Side-chain changes in a minibinder against a Complex 1 LYR protein

This site on the Complex 1 LYR protein domain-containing protein, from Opisthokonta, poses a problem of mixed chemistry. Its helices expose aliphatic and aromatic side chains among lysines, arginines and other polar groups, so a binder has to cover greasy surface while accommodating charges close by.

Target sequence: MSDHRRRVLDLYKRLQYMGREYPGGPDKFRQRCYNAFKRQSTETDPEKIEKAIGLGEYVVKEIEALYSLRKYRAMKRRYYDEK

Starting minibinder, 94 residues: SKELKEARKEFIESLKEIIEAAKKKGLKDLVEALEEAIKAVKKGDIEKIIEAVVDVLFEQIAYLAKNPHKASPKDVAFAELIMAEAVDRVAKLQ

The predicted pose of the binder on its target:
Amino acid sequence: MSDHRRRVLDLYKRLQYMGREYPGGPDKFRQRCYNAFKRQSTETDPEKIEKAIGLGEYVVKEIEALYSLRKYRAMKRRYYDEK
Amino acid sequence: SKELKEARKEFIESLKEIIEAAKKKGLKDLVEALEEAIKAVKKGDIEKIIEAVVDVLFEQIAYLAKNPHKASPKDVAFAELIMAEAVDRVAKLQ
């Protein structure tokens, strides 16, 4: 249970940061994130809580990968863009 | 380039397969997010593609939350497959 609390706080921190780089803007990102997780905020079944946290952690990992690919591509274009 | 055009075509085909599966499950909001992802891939705009893929990821979470007592191991595996496939396909567009 304390592990779930720590992981939720970490997810919240990481998601707040990720909104800064969302192409649709941080307000839209925050709203989509809230809508995706709002029903899970009232869950009390430990097995369902673990599943929800795990999905959230997986989504954060995938979004970070997408942002990293974007940064890498932008750096590559500046370095190798020869005209 | 030929490689980039082929990668986009493959990405679009993958998204269409996922859309058909989502339609069979009655997931209208996920279908709409996936259709927007197809539009973004066709334009080749990496910023729009990232936005659309992130939207798909959030719609999958919303789907599982709406149906917690019906969320089978197959539904979770389907969501994880879509997420992994989407990221792998974006990586091929670099």

All structures and binding effects described here were computed, and none was measured. The binder met the target mainly through its third and fourth helices. Each trial altered the running best, initially the starting design, and was compared with it.

Trial 1 made the change Phe58Ser in helix 3, where the ring lay against target Phe29, Arg32, Cys33 and Ala36. The variant was predicted to bind much more weakly and was dropped. It could not be placed reliably on the target, probably because a small polar serine cannot stand in for a ring in this largely hydrophobic patch.

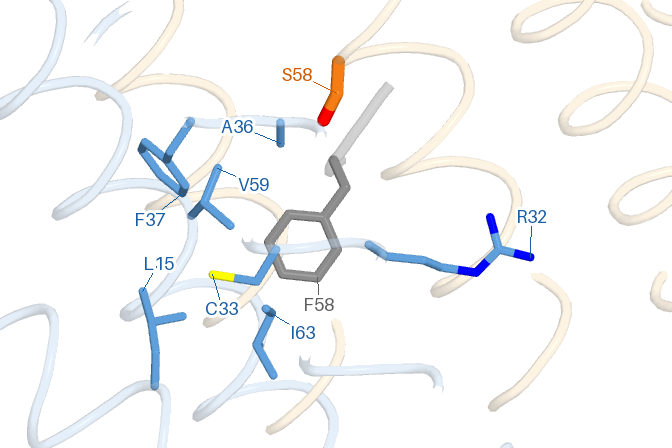
Phe58Ser laid onto the earlier pose near target Arg32, Cys33 and Ala36, with the old side chain gray, the new one orange and target residues blue. These views use one predicted model apiece and draw its polar contacts as dashes; some don't hold up in repeat predictions, and the text doesn't count them.

Trial 2, Pro68Ile, replaced a loop residue that had no consistent contact with the target. Predicted binding was about the same, and proline stayed. The isoleucine reached target Lys48, as did binder His69 through a hydrogen bond, but these peripheral contacts apparently added little.

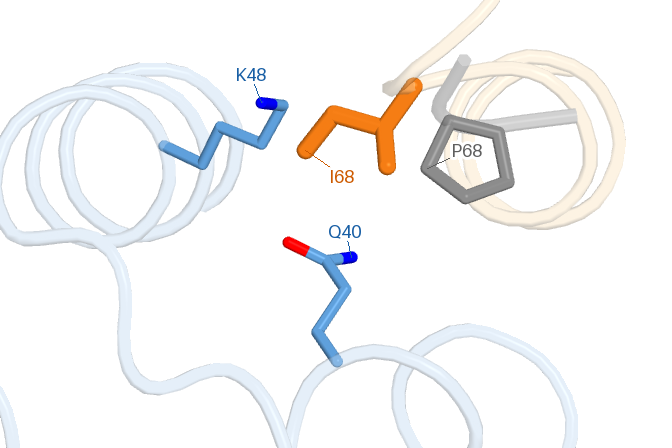
Pro68Ile with target Gln40 and Lys48.

In trial 3, Ala65Ile enlarged a helix 3 residue that touched target Gln40. The change was computed to be favorable and entered the running best. Isoleucine reached target Phe37 and Ala52, and binder Ala62 settled against target Ala36, although binder Glu80 lost its hold on target Tyr58. The branched side chain probably covered hydrophobic surface beyond a methyl group's reach.

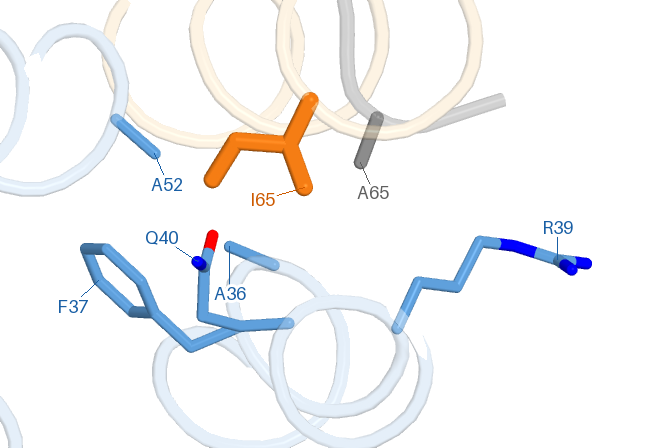
Ala65Ile with target Phe37, Gln40 and Ala52.

Trial 4 tested Val90Ile in helix 4, where valine rested on target Leu66 and Leu69. The predicted effect was negative, so valine remained. Isoleucine met target Leu69 and Arg73 but left Leu66, and binder Val87 lost target Glu62 and Ala65. The extra bulk may have shifted the way this helix lay.

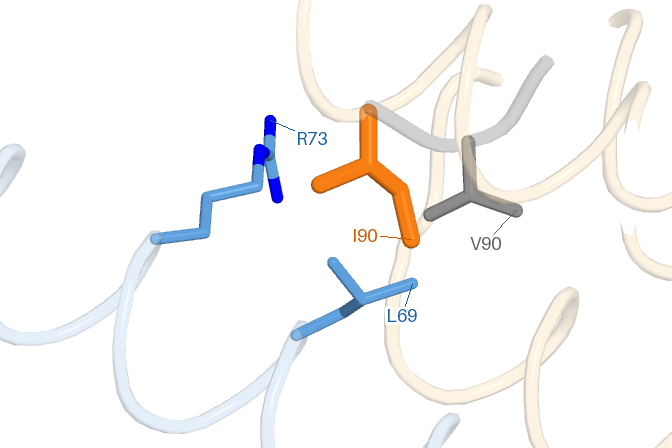
Val90Ile with target Leu69 and Arg73, the old binder laid onto the new pose.

Trial 5 introduced Ala62Leu at the helix 3 position facing target Ala36. This was expected to hurt greatly and was set aside. No dependable bound arrangement emerged, which suggests that the helices approached too closely here to admit leucine.

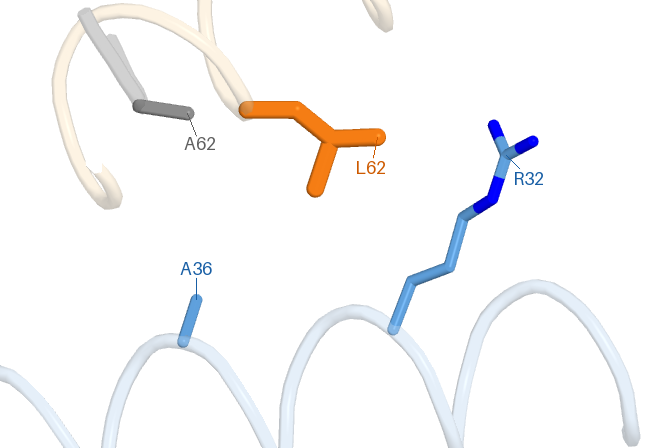
Ala62Leu with target Arg32 and Ala36.

Trial 6, Lys66Asn, replaced a helix 3 lysine that lay against the similarly charged target Arg39. The variant was predicted to bind more tightly and became the running best. Asparagine hydrogen-bonded to the backbone of target Asn35, while its own backbone bonded to target Arg39. Relief of repulsion and the new polar contacts may both have contributed.

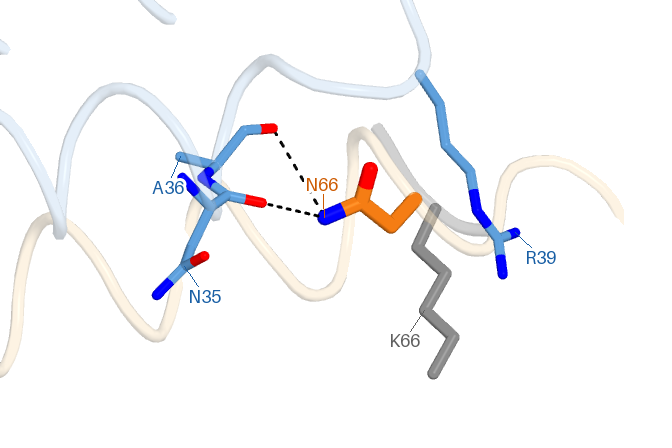
Lys66Asn with target Asn35, Ala36 and Arg39.

Trial 7 combined Leu57Phe + Ala84Gln. Leu57 in helix 3 only grazed target Val59, Glu62, Ile63 and Leu66, and the backbone of Ala84 in helix 4 hydrogen-bonded to target Tyr58. The predicted effect was positive, and both changes were carried forward. Phenylalanine sat against target Val59, Glu62 and Leu66, glutamine just brushed target Tyr58 and Glu62, and binder Glu80 regained target Tyr58. Fuller packing by the ring is a plausible reason, but neither change was tested alone.

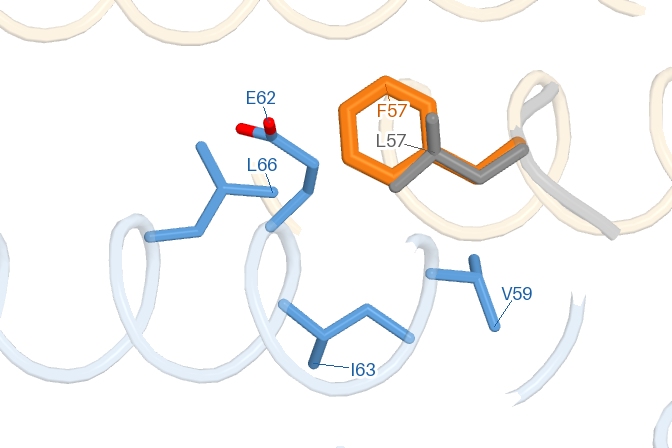
Leu57Phe with target Val59, Glu62, Ile63 and Leu66.

In trial 8, Phe58Ile replaced the ring that now contacted target Phe29, Arg32, Cys33 and Ile63. It was computed to be strongly unfavorable, and phenylalanine was retained. Isoleucine kept the other partners but fell short of target Ile63. Together with the serine result, this suggests that the position needed the ring's size and shape as well as its hydrophobicity.

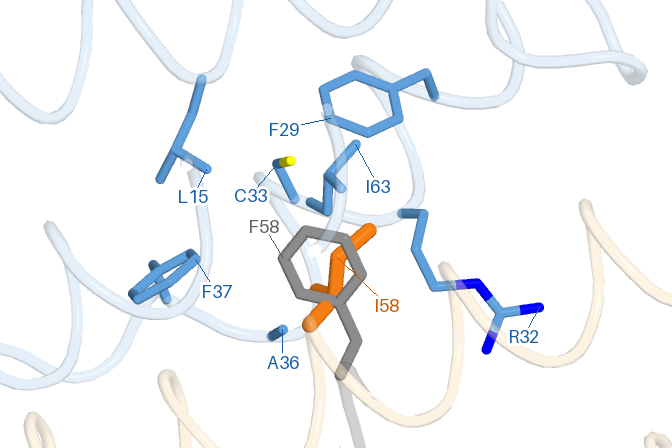
Phe58Ile with target Phe29, Arg32, Cys33 and Ile63.

Trial 9 paired Asp55Ile + Ile61Met in helix 3. Asp55 had a hydrogen bond to target Tyr22 and a salt bridge to target Arg32, while Ile61 nestled among target Ala36, Phe37, Leu55 and Val59. Predicted binding was far weaker, and neither change was kept. Ile55 hardly reached the aspartate's partners, and Met61 held only target Val59. Flexible methionine may have filled the space less well than branched isoleucine, though its effect cannot be separated from the change at position 55.

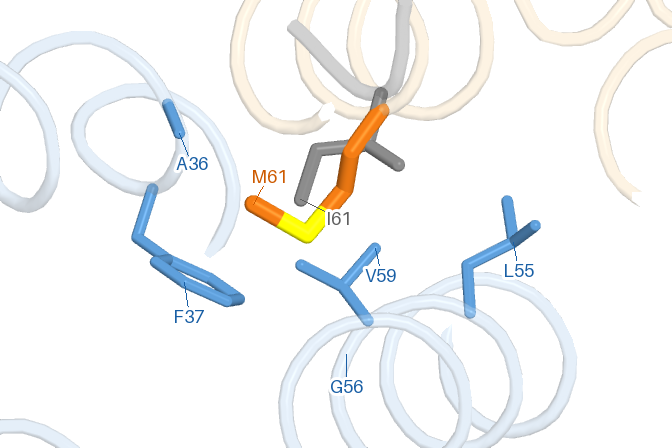
Ile61Met with target Ala36, Phe37, Leu55 and Val59.

Trial 10, Asp55Asn + Phe57Gly, altered the same aspartate along with the ring lying on target Val59, Glu62 and Leu66. The pair was expected to hurt considerably and was discarded. Asparagine kept the hydrogen bond to target Tyr22 without the salt bridge, and glycine made only faint contact with target Val59 and Ile63. Glycine removes packing surface and tends to destabilize helices, which makes it a likely, though unisolated, cause.

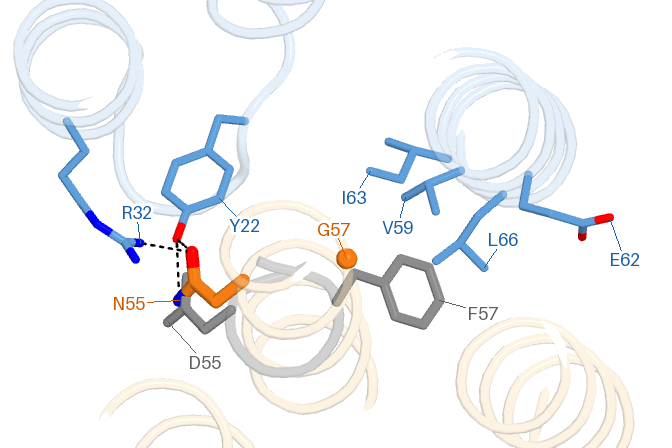
Asp55Asn + Phe57Gly with target Tyr22, Arg32, Val59, Glu62 and Leu66.

Trial 11 placed Ile50Trp early in helix 3, where isoleucine fitted among target Pro23, Tyr67 and Arg70. The predicted effect was sharply negative, leaving the running best unchanged. The variant had no trustworthy placement on the target, perhaps because the indole was too large for this recess.

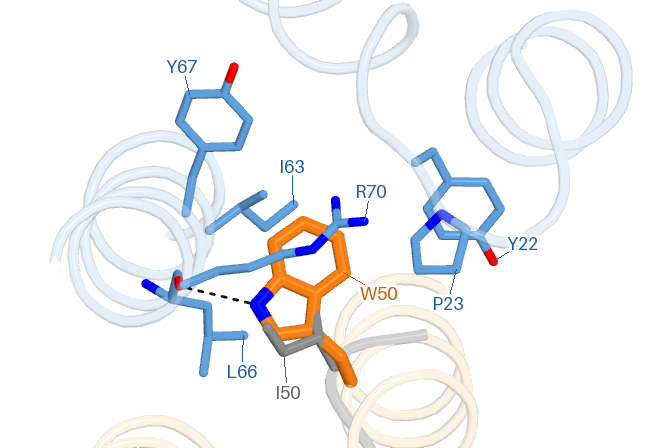
Ile50Trp with target Pro23, Tyr67 and Arg70.

Trial 12 tested Pro68Tyr + Ala91Tyr. The loop proline by now touched target Lys48, and the helix 4 alanine touched target Leu69. The variant was predicted to bind much more weakly and was not adopted. Tyr68 hydrogen-bonded to the backbone of target Lys48 and lay along that residue and Lys51, while Tyr91 kept target Leu69. However, binder Ile61, Ile65 and Asn66 lost contacts, so one or both rings may have disturbed the seating of helix 3.

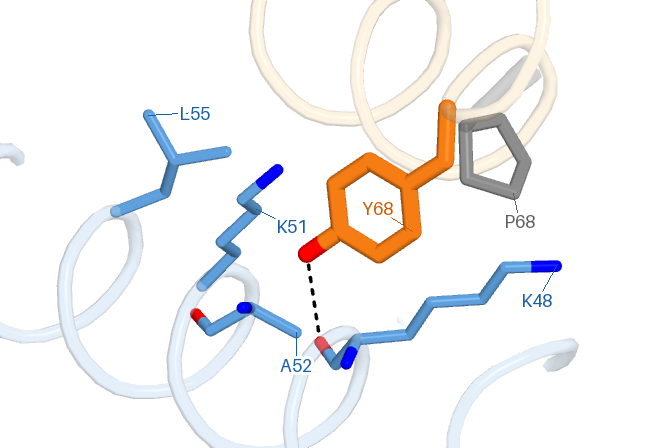
Pro68Tyr with target Lys48, Lys51, Ala52 and Leu55.

In trial 13, Phe57Arg + Gln84Leu replaced the ring on target Val59, Glu62 and Leu66 and the glutamine that skimmed target Tyr58 and Glu62. The combination was computed to be highly unfavorable and was dropped. No reliable complex was obtained. Burying arginine among hydrophobic residues could have been costly despite the nearby target Glu62, although the leucine's share is unknown.

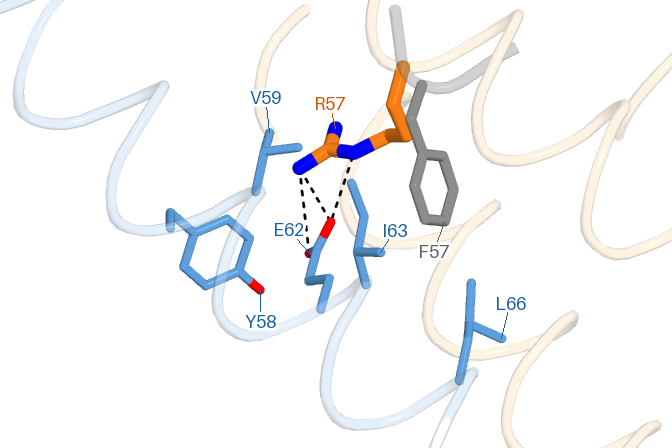
Phe57Arg with target Val59, Glu62, Ile63 and Leu66.

Trial 14 applied Ala62Leu to the updated running best, in which alanine still faced target Ala36. The predicted effect was again strongly negative, and alanine stayed. This time leucine could be placed against target Ala36, but binder Phe57, Phe58 and Ile61 lost target Val59, Ile63 and Ala36, respectively. That pattern fits a bulky side chain wedging the surfaces apart.

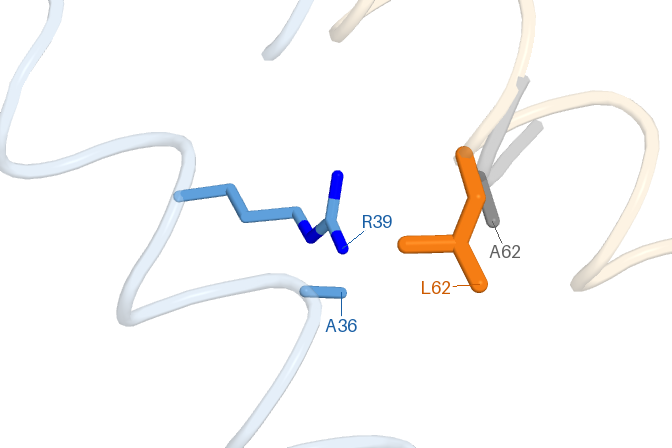
Ala62Leu with target Ala36 and Arg39.

Trial 15, Glu47Gln, neutralized a helix 3 residue that formed a salt bridge with target Arg70. It was expected to hurt, so glutamate was kept. Glutamine still touched and hydrogen-bonded to that arginine, while binder Ile50 lost target Pro23. Since glutamine and glutamate are similar in shape, the charge itself probably mattered.

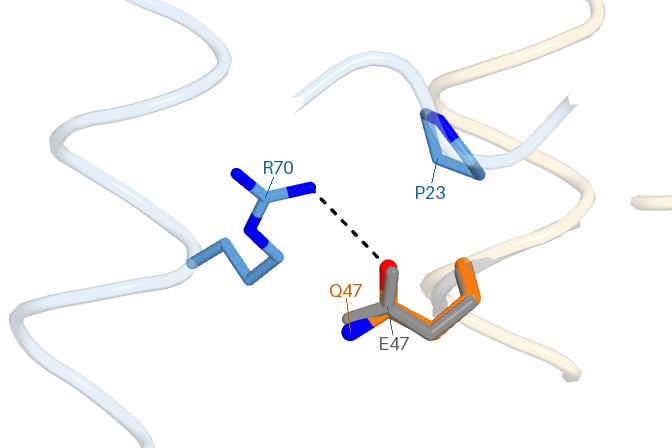
Glu47Gln with target Pro23 and Arg70.

Trial 16 returned to Val90Ile, with valine still on target Leu66 and Leu69. In this background the change was computed to be roughly neutral, and it was not retained. Isoleucine touched only target Leu66, and contacts elsewhere held. The undisturbed neighbors may explain the difference from trial 4.

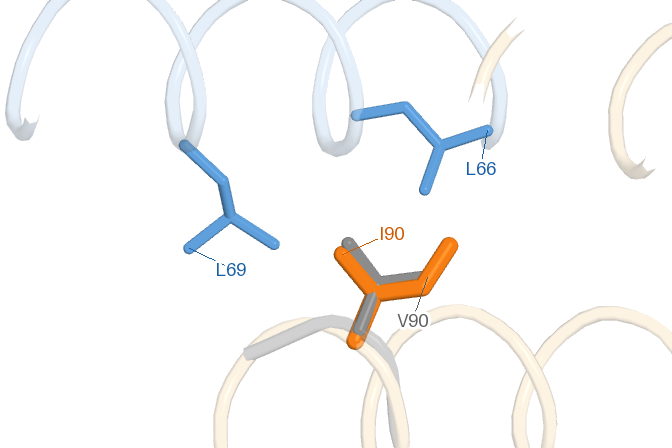
Val90Ile with target Leu66 and Leu69.

In trial 17, Asn66Ser shortened the residue that bonded to the backbone of target Asn35 and leaned on target Arg39. The variant was predicted to bind more weakly, and asparagine remained. Serine lost the hydrogen bond and scarcely reached the arginine. As serine is also uncharged, asparagine's reach seems to have counted beyond simply avoiding repulsion.

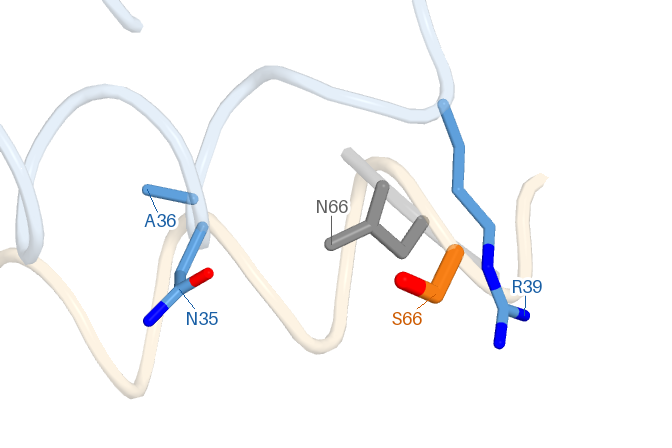
Asn66Ser with target Asn35, Ala36 and Arg39.

Trial 18 made the single change Asp55Pro, replacing the aspartate that engaged target Tyr22 and Arg32. It was computed to be favorable and became the running best. Proline rested against target Arg32, the backbone of binder Glu51 took up a hydrogen bond to target Tyr22, and binder Ile50 and Val54 gained target Leu66 and Phe29, respectively. Other contacts were lost, including the salt bridge from binder Glu51 to target Lys28. Proline usually strains a helix, but it also frees the carbonyl one turn earlier, which may have given the tyrosine its new partner. The aspartate thus appeared dispensable, a reason not to blame trials 9 and 10 on its loss alone.

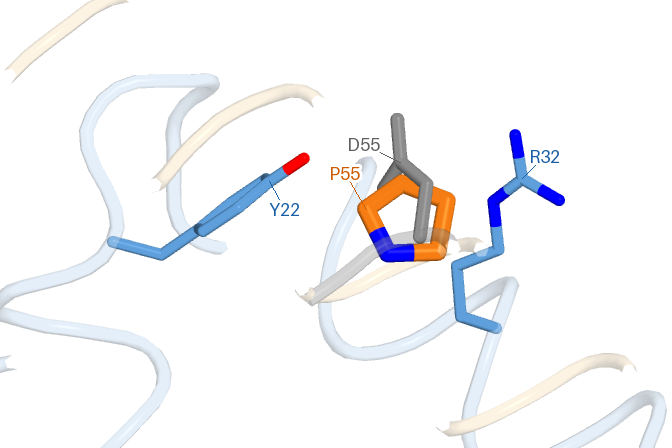
Asp55Pro with target Tyr22 and Arg32.

The overall best design carried Asp55Pro + Leu57Phe + Ala65Ile + Lys66Asn + Ala84Gln. It was predicted to bind far more tightly than the start, and its interface was modelled with confidence.

Its sequence: SKELKEARKEFIESLKEIIEAAKKKGLKDLVEALEEAIKAVKKGDIEKIIEAVVPVFFEQIAYLINNPHKASPKDVAFAELIMQEAVDRVAKLQ

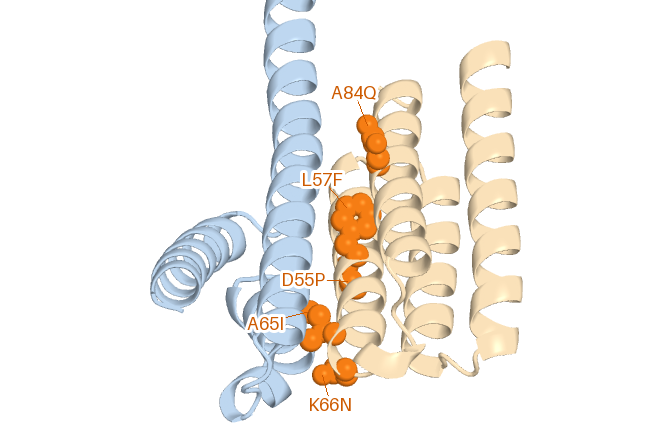
The whole final complex, with the target pale blue, the binder pale orange and the side chains that differ from the start as orange spheres.

The predictions favor a binder whose third helix presents a closely fitted hydrophobic face. They favor an aromatic ring at binder position 58 against target Phe29 and Cys33, isoleucine at 65 reaching target Phe37 and Ala52, a moderate aliphatic side chain at 50, and a small one at 62 opposite target Ala36. Binder Phe57 and Ile61 also belong to this face, though the evidence for them came from paired changes. Helix 4 adds packing through binder Met83, Val87 and Val90, with no predicted gain from enlarging the last.

Around that core, the predictions favor a negative charge at binder position 47 for target Arg70, a neutral amide at 66 beside target Asn35 and Arg39, and, in this setting, proline at 55. They argue against shrinking position 58, adding bulk at 50 or 62, and placing lysine beside target Arg39. Less certainly, they also disfavor glycine or arginine at 57, methionine at 61, and tyrosines at 68 and 91 together.